Engineer: How does a binder grip a shallow patch of small alanines, a few larger nonpolar side chains and exposed backbone, with arginines along its edge? That is the problem posed by this site on an NlpC/P60 domain-containing protein from Actinomycetes. Our binder is a nanobody, and both chains are numbered sequentially, with no antibody scheme.

The target sequence is: MKIATVTAPVATLWSRPDAPRPGVDAAALGPCSDARSWVAGLDDTGRMYTGVLTQLLHGEQVLIEEVRDGWARVVATEQPAAKLDPRGYPGWLPLDQLSVRETADGGPPVIDPVAALAAARAWRGTPYVWGGLTPYGIDCSGLVHLAYRQLGVTMPRDADDQRAATADVPLGGERPGDLYFFGPGDGTVAHVGFVTAPPHPDGTRHMLHACGDAHLVIEEPLRPHRVATLIGAGRVTR

The starting nanobody is: QVQLQESGGGLVQPGGSLRLSCAASGTIFEDLVLGWYRQAPGKERELVASINTNGVTYYAESVEGRFTISRDNVKNTLYLQMNSLKPEDTAMYYCRDFFYGSWGQGTQVTVSS

Modelled complex:
Amino acid sequence: MKIATVTAPVATLWSRPDAPRPGVDAAALGPCSDARSWVAGLDDTGRMYTGVLTQLLHGEQVLIEEVRDGWARVVATEQPAAKLDPRGYPGWLPLDQLSVRETADGGPPVIDPVAALAAARAWRGTPYVWGGLTPYGIDCSGLVHLAYRQLGVTMPRDADDQRAATADVPLGGERPGDLYFFGPGDGTVAHVGFVTAPPHPDGTRHMLHACGDAHLVIEEPLRPHRVATLIGAGRVTR
Amino acid sequence: QVQLQESGGGLVQPGGSLRLSCAASGTIFEDLVLGWYRQAPGKERELVASINTNGVTYYAESVEGRFTISRDNVKNTLYLQMNSLKPEDTAMYYCRDFFYGSWGQGTQVTVSS
């Protein structure tokens, strides 16, 4: 098992080596991956492809578990995913997007939900891309992950692990910078957004989130289906 | 890696205007999500304005209508046009890259009669 560093501008983490769609995903591959061209070549359906797990930024560290036919099975140690692997987010990426190098150490973490919300607001208008973590496309939990990364805080990559990593906040006590979590009622956590204001006196709630239905990062009142599926709120405390 | 250099700060009277610039190097400028923060003495750093790769902007409520963020992808420069300046706008202003997490060194803006 080797430690490696992402050398491509962006490395997409795939569910399998054969997950990239022929004739569609080529711009995401290779040592000079082009996230702008990749997203530009996808229609709305193509941006929801679950063969894309997440994206790693230049300089992120991975553990290489296996190399096969020019592909690496890796664990993205800077993207916690406790439900999948206690070491980080597992998946596949092209070996030519990696090199044996170390990243610079980050600064000390700053636990500040209001500052995280402020960082997340810079991403308004960014397109929604399932598994995305770039200015050309980002998903709901990716927005949370990236906003906290700006503060030196390593949040889990997926919404359900983010729920598990936050302290429960009783509804009515949430404040700007907290997180709203949503699910279909079967125990899954399907969506996450930043609380942007205390609940209004009429009960209306607001959030900033990467919204798949709107196809972008927006700040808005909770839509009716979000009201109906609201599980609770959480606060990052460590 | 990404290097950011602010300029254009200075001393100005209330009601005056300044234009801040932030030159970026070490990456493809068009790929950056960029913004301006400010920090007054004894206060926390706060987001003032941001602009994404598609030109979509965000402004803090305290500056909306008075400040304008823009980017020039030919000159690799981020701008903040500050009009109707108030004493409470006095701060060190920082350029920030939200994609790679880089900060500039800052430029001082002082609004005083």

Analyst: Every structure and binding effect here is predicted by computation, and none is measured. In the starting model, the nanobody's Val33, Leu47, Ser50 and Phe98 cover the target helix carrying Ala118, Ala119 and Ala122. Its Phe99 lies against target Leu57, Thr134 and Pro135, while its Asp31, Asn52 and Arg96 hydrogen-bond to target Tyr136, the Arg124 backbone and Gln150, respectively.

Engineer: The first candidate combines Y58M in CDR2 with F99Y in CDR3. How does it fare?

Analyst: It is predicted to strengthen binding greatly and becomes the current lead. Tyr99 keeps the phenylalanine's contacts, adds target Trp123 and Leu146, and hydrogen-bonds to the target's Leu133 backbone. The nanobody's Tyr100 also settles against Leu57. Met58 retains target Arg121 but gives up the tyrosine's contact with Arg124. A hydroxyl finding a backbone partner among nonpolar groups is a plausible source of the gain, though the two substitutions share the credit.

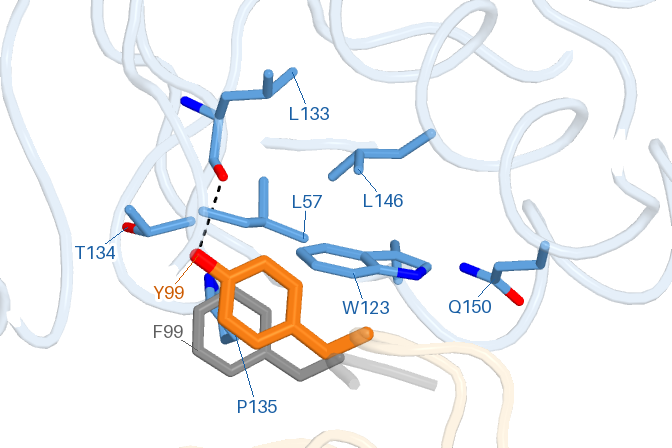
F99Y is shown with target Leu57, Trp123, Leu133, Thr134, Pro135, Leu146 and Gln150, with the old side chain gray, the new one orange and target residues blue. Only one of the repeated predictions is pictured each time, with dashes for its possible hydrogen bonds; the discussion ignores those that don't recur across predictions.

Engineer: What about R96Y with Y100D, both in CDR3?

Analyst: The calculation strongly disfavors them, and the lead stands. Arg96 was hydrogen-bonding to the backbone of target Gln150, and Tyr100 was touching Leu57. The candidate has no reliable pose, so its contacts are unknown. A rigid ring may be a poor replacement for a flexible donor, and aspartate is an unlikely partner for leucine.

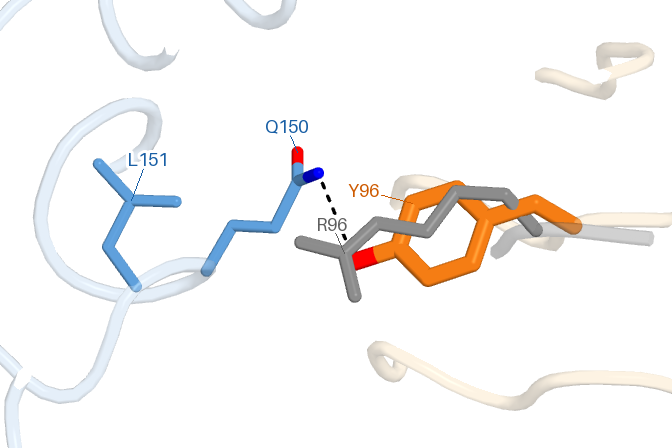
R96Y is shown beside target Gln150 and Leu151.

Engineer: And M58D together with Y100N?

Analyst: The modelled interaction gets much weaker, with no dependable placement of the nanobody. Aspartate might seem attractive near target Arg121, but methionine can lie along that arginine's hydrocarbon stem. Asparagine also removes the ring next to Leu57. Either loss of nonpolar surface could be responsible.

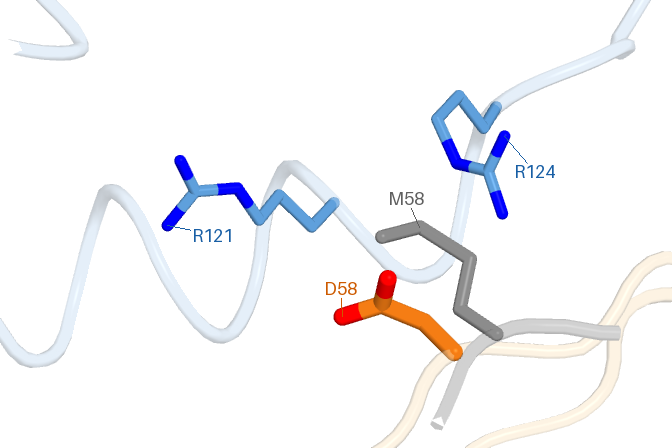
M58D is shown near target Arg121 and Arg124.

Engineer: Suppose we have D31A in CDR1 and Y99A.

Analyst: That pair is predicted to weaken binding severely, and its pose is uncertain. Asp31 both touched and hydrogen-bonded to target Tyr136, while Tyr99 filled the pocket around Trp123 and Pro135. A methyl group can offer neither the hydrogen bonds nor the bulk, but the damage cannot be apportioned.

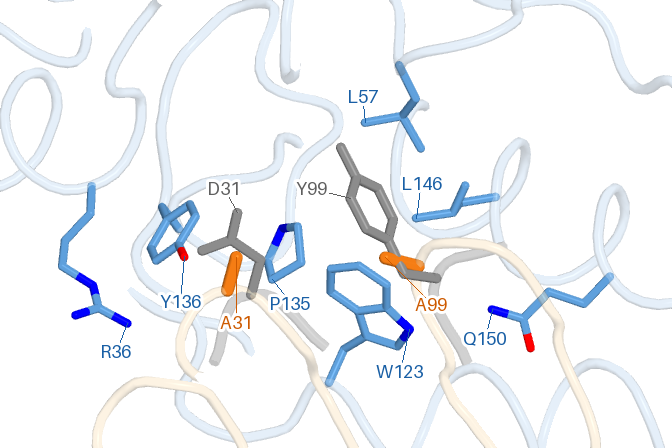
Y99A and D31A are shown with target residues including Trp123, Pro135, Tyr136 and Leu146.

Engineer: What does F98W do alone in CDR3?

Analyst: It is heavily disfavored by the calculation. Phe98 rested against target Ala119 and Ala122, with its backbone hydrogen-bonded to Gln150. No trustworthy pose emerges for tryptophan. My inference is that this stretch of helix suits a phenyl ring and leaves too little room for an indole.

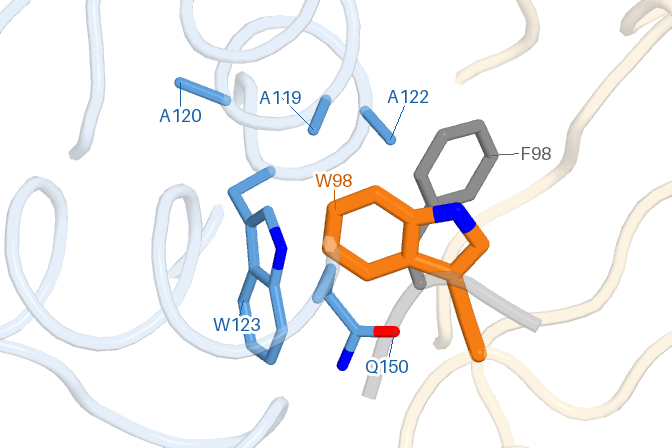
F98W is shown with target Ala119, Ala120, Ala122, Trp123 and Gln150.

Engineer: How about E30D in CDR1?

Analyst: Predicted binding is essentially unchanged, so the lead keeps Glu30. The shorter aspartate loses a salt bridge to target Arg36 but preserves the hydrogen bond from its own backbone to Tyr136. That suggests the salt bridge contributes little, as is common when water competes for both charges.

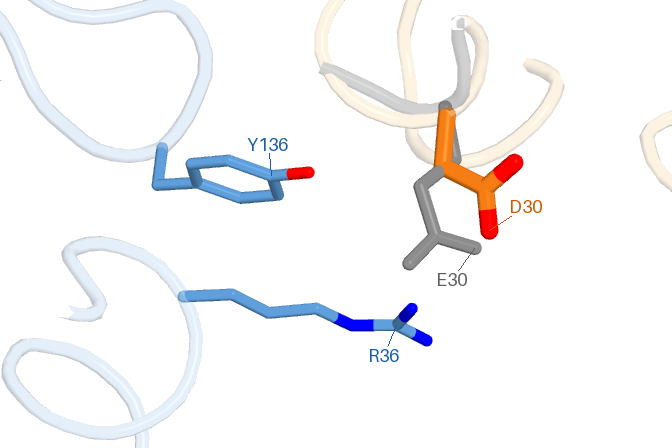
E30D is shown with target Arg36 and Tyr136.

Engineer: Next is T57I in CDR2 with Y99N.

Analyst: Here the modelled interaction gets far weaker, and the binding geometry is unresolved. The nanobody's Thr57 only grazed target Arg124, whereas Tyr99 was extensively engaged. Asparagine can hydrogen-bond but lacks tyrosine's reach and flat surface, making it the likelier culprit, although isoleucine is not cleared.

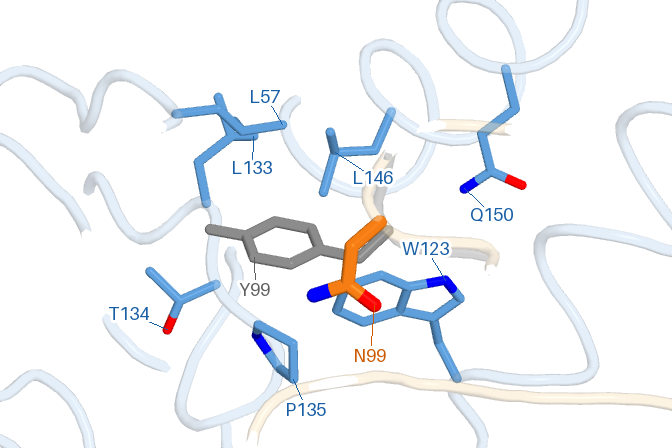
Y99N, laid onto the earlier design's pose, is shown with target residues including Leu57, Trp123, Leu133 and Pro135.

Engineer: And F98P by itself?

Analyst: Proline is predicted to weaken binding sharply, leaving no credible pose. It removes the ring that covered target Ala119 and Ala122, lacks a backbone NH and constrains the loop. Taken with tryptophan, this suggests position 98 needs a particular shape as well as nonpolar character.

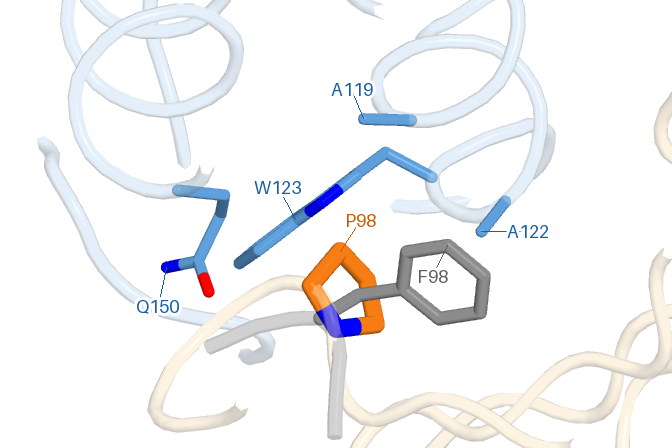
F98P is shown with target Ala119, Ala122, Trp123 and Gln150.

Engineer: What happens with D97N and Y100K in CDR3?

Analyst: The calculation disfavors them by a wide margin and cannot place the nanobody with confidence. Asp97 only brushed target Gln150, though it could help shape its own loop. Lysine puts a charge where Tyr100 met target Leu57. The pair also makes CDR3 more positive, so several explanations remain open.

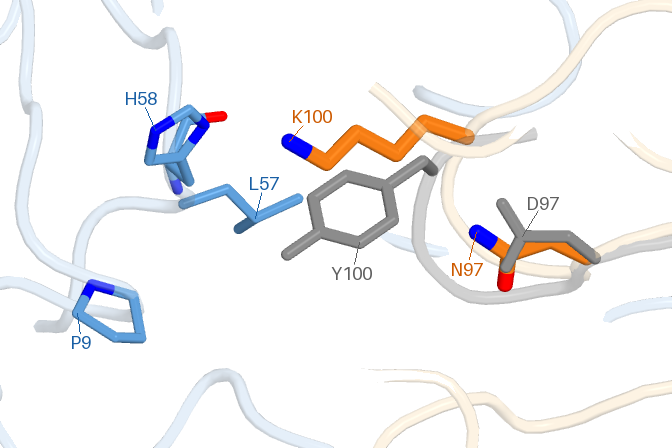
Y100K and D97N, laid onto the earlier design's pose, are shown with target Pro9, Leu57 and His58.

Engineer: How does F98L with Y99H compare?

Analyst: The modelled interaction is much weaker. Leu98 keeps the backbone hydrogen bond to target Gln150 but loses Ala119 and Ala122. His99 preserves most of tyrosine's contacts, including the bond to the Leu133 backbone, but misses Leu146. The nanobody's Arg96 gains contact with Gln150, and its Tyr100 bonds to the target's Pro9 backbone, without rescuing the candidate. Hydrogen bonds apparently do not make up for the lost nonpolar fit.

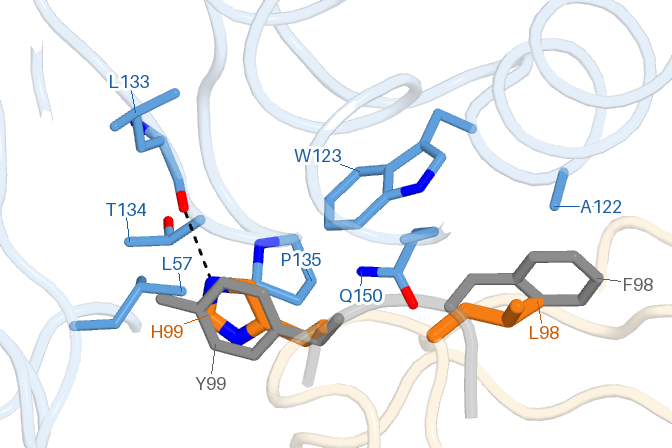
Y99H and F98L are shown with target residues including Leu57, Ala122, Trp123, Leu133 and Pro135.

Engineer: Consider V33Y in CDR1 with Y99N.

Analyst: A large loss of binding is predicted, with no settled pose. Val33 nestled against target Ala122, Trp123 and Pro135, where tyrosine could be too bulky. But both candidates carrying Asn99 fare badly, so this says little about position 33 itself.

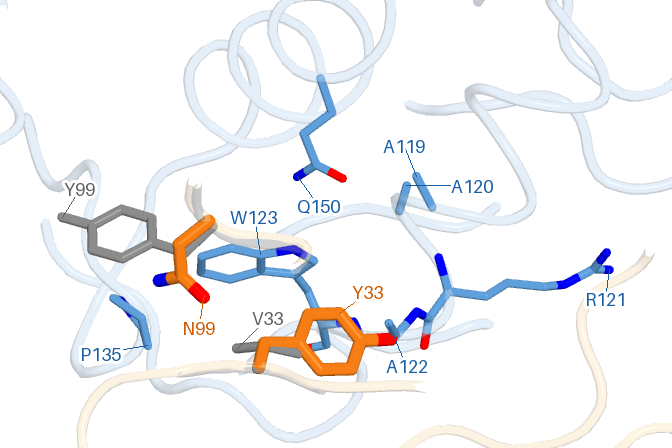
V33Y and Y99N, laid onto the earlier design's pose, are shown with target residues including Ala122, Trp123, Pro135 and Gln150.

Engineer: What about R96K alone?

Analyst: Lysine is favored by the calculation and joins the current lead. Arg96 bonded to the backbone of target Gln150, while Lys96 bonds to that residue's side chain. The hydrogen bond from the nanobody's Phe98 backbone to Gln150 disappears. The slimmer amine may fit more comfortably, but the contacts alone do not explain the gain.

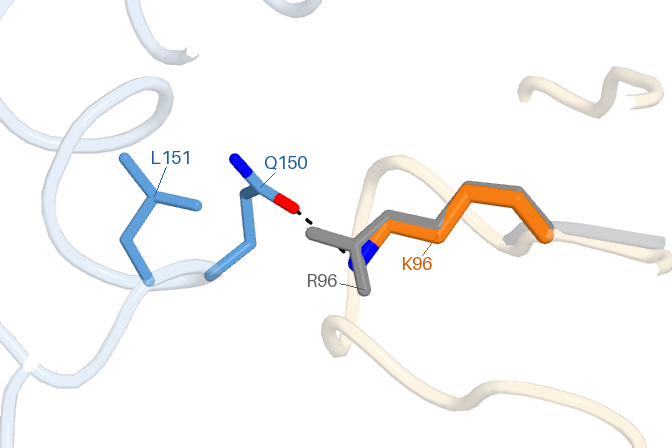
R96K is shown beside target Gln150 and Leu151.

Engineer: On that background, what do F98K and Y100M give?

Analyst: The modelled interaction weakens drastically, and no pose can be trusted. Lysine brings a charge to the spot where Phe98 covered target Ala119 and Ala122. Methionine is nonpolar but may not reproduce Tyr100's fit against Leu57. Every replacement at position 100 has come with another substitution, so its own importance remains uncertain.

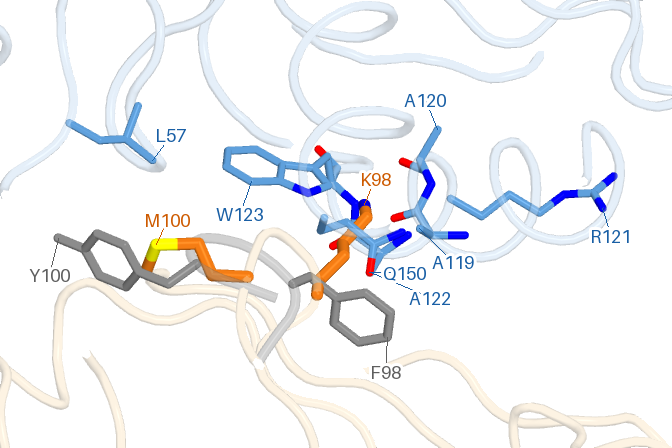
F98K and Y100M, laid onto the earlier design's pose, are shown with target residues including Leu57, Ala119, Ala122 and Trp123.

Engineer: And N54F in CDR2?

Analyst: It is predicted to strengthen binding and is carried into the current lead. Asn54 only skimmed target Gly125 and Pro127, whereas Phe54 lies against Pro127 and Tyr136. Aromatic rings pair well with proline and tyrosine, so the gain probably comes from covering surface that asparagine left largely unused.

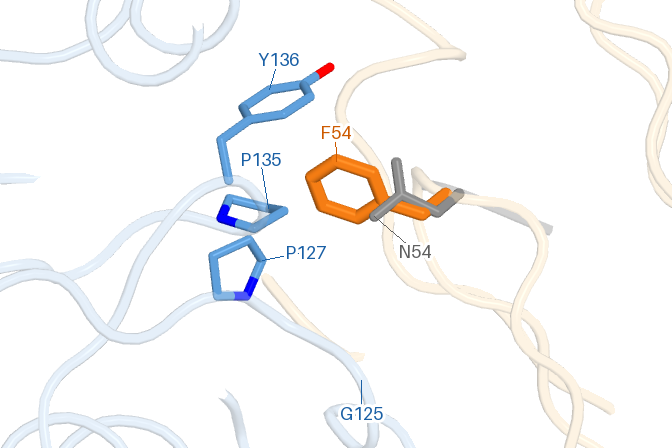
N54F is shown with target Gly125, Pro127, Pro135 and Tyr136.

Engineer: What does S50G do, also in CDR2?

Analyst: The modelled interaction gets weaker, so serine stays. Ser50 touched target Ala122, and glycine makes no lasting contact. The nanobody's Met58, which reaches target Arg124 in the current lead, loses that contact too. Removing even a small side chain may leave a gap or loosen its surroundings.

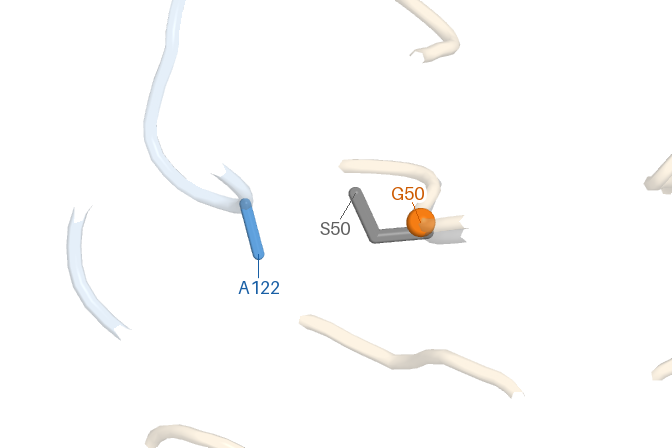
S50G is shown beside target Ala122.

Engineer: Which design comes out best overall?

Analyst: The one carrying N54F, Y58M, R96K and F99Y. It is predicted to bind far more strongly than the start, and its interface is modelled with confidence.

Its sequence is: QVQLQESGGGLVQPGGSLRLSCAASGTIFEDLVLGWYRQAPGKERELVASINTFGVTMYAESVEGRFTISRDNVKNTLYLQMNSLKPEDTAMYYCKDFYYGSWGQGTQVTVSS

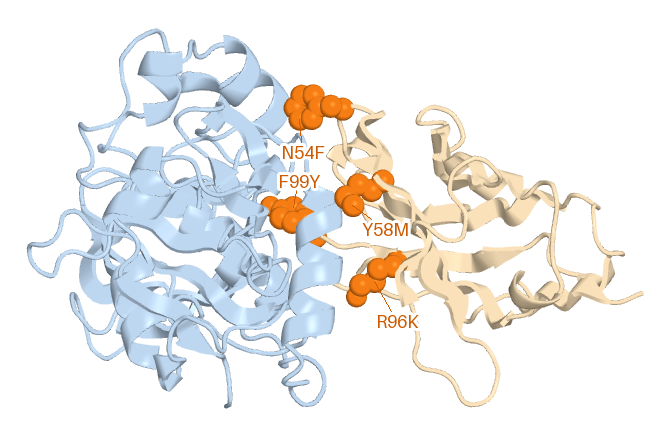
The whole final complex is shown with the target pale blue, the binder pale orange and the side chains that differ from the start as orange spheres.

Engineer: So what does this target want from a binder?

Analyst: The predictions favor aromatic rings matched to their surroundings: Tyr99 in the target's Leu57, Trp123, Pro135 and Leu146 pocket, bonding to the Leu133 backbone; Phe98 over Ala119 and Ala122; and Phe54 against Pro127 and Tyr136. They prefer lysine to arginine at binder position 96, beside target Gln150, and serine to glycine at 50, beside Ala122. The nanobody's Asp31, Val33, Met58 and Tyr100 also look worth keeping, though no candidate tests them singly, while position 30 accepts either acid. The calculation argues against tryptophan or proline at 98 and, from paired substitutions, against shrinking Tyr99 or putting charges against the site's nonpolar surfaces.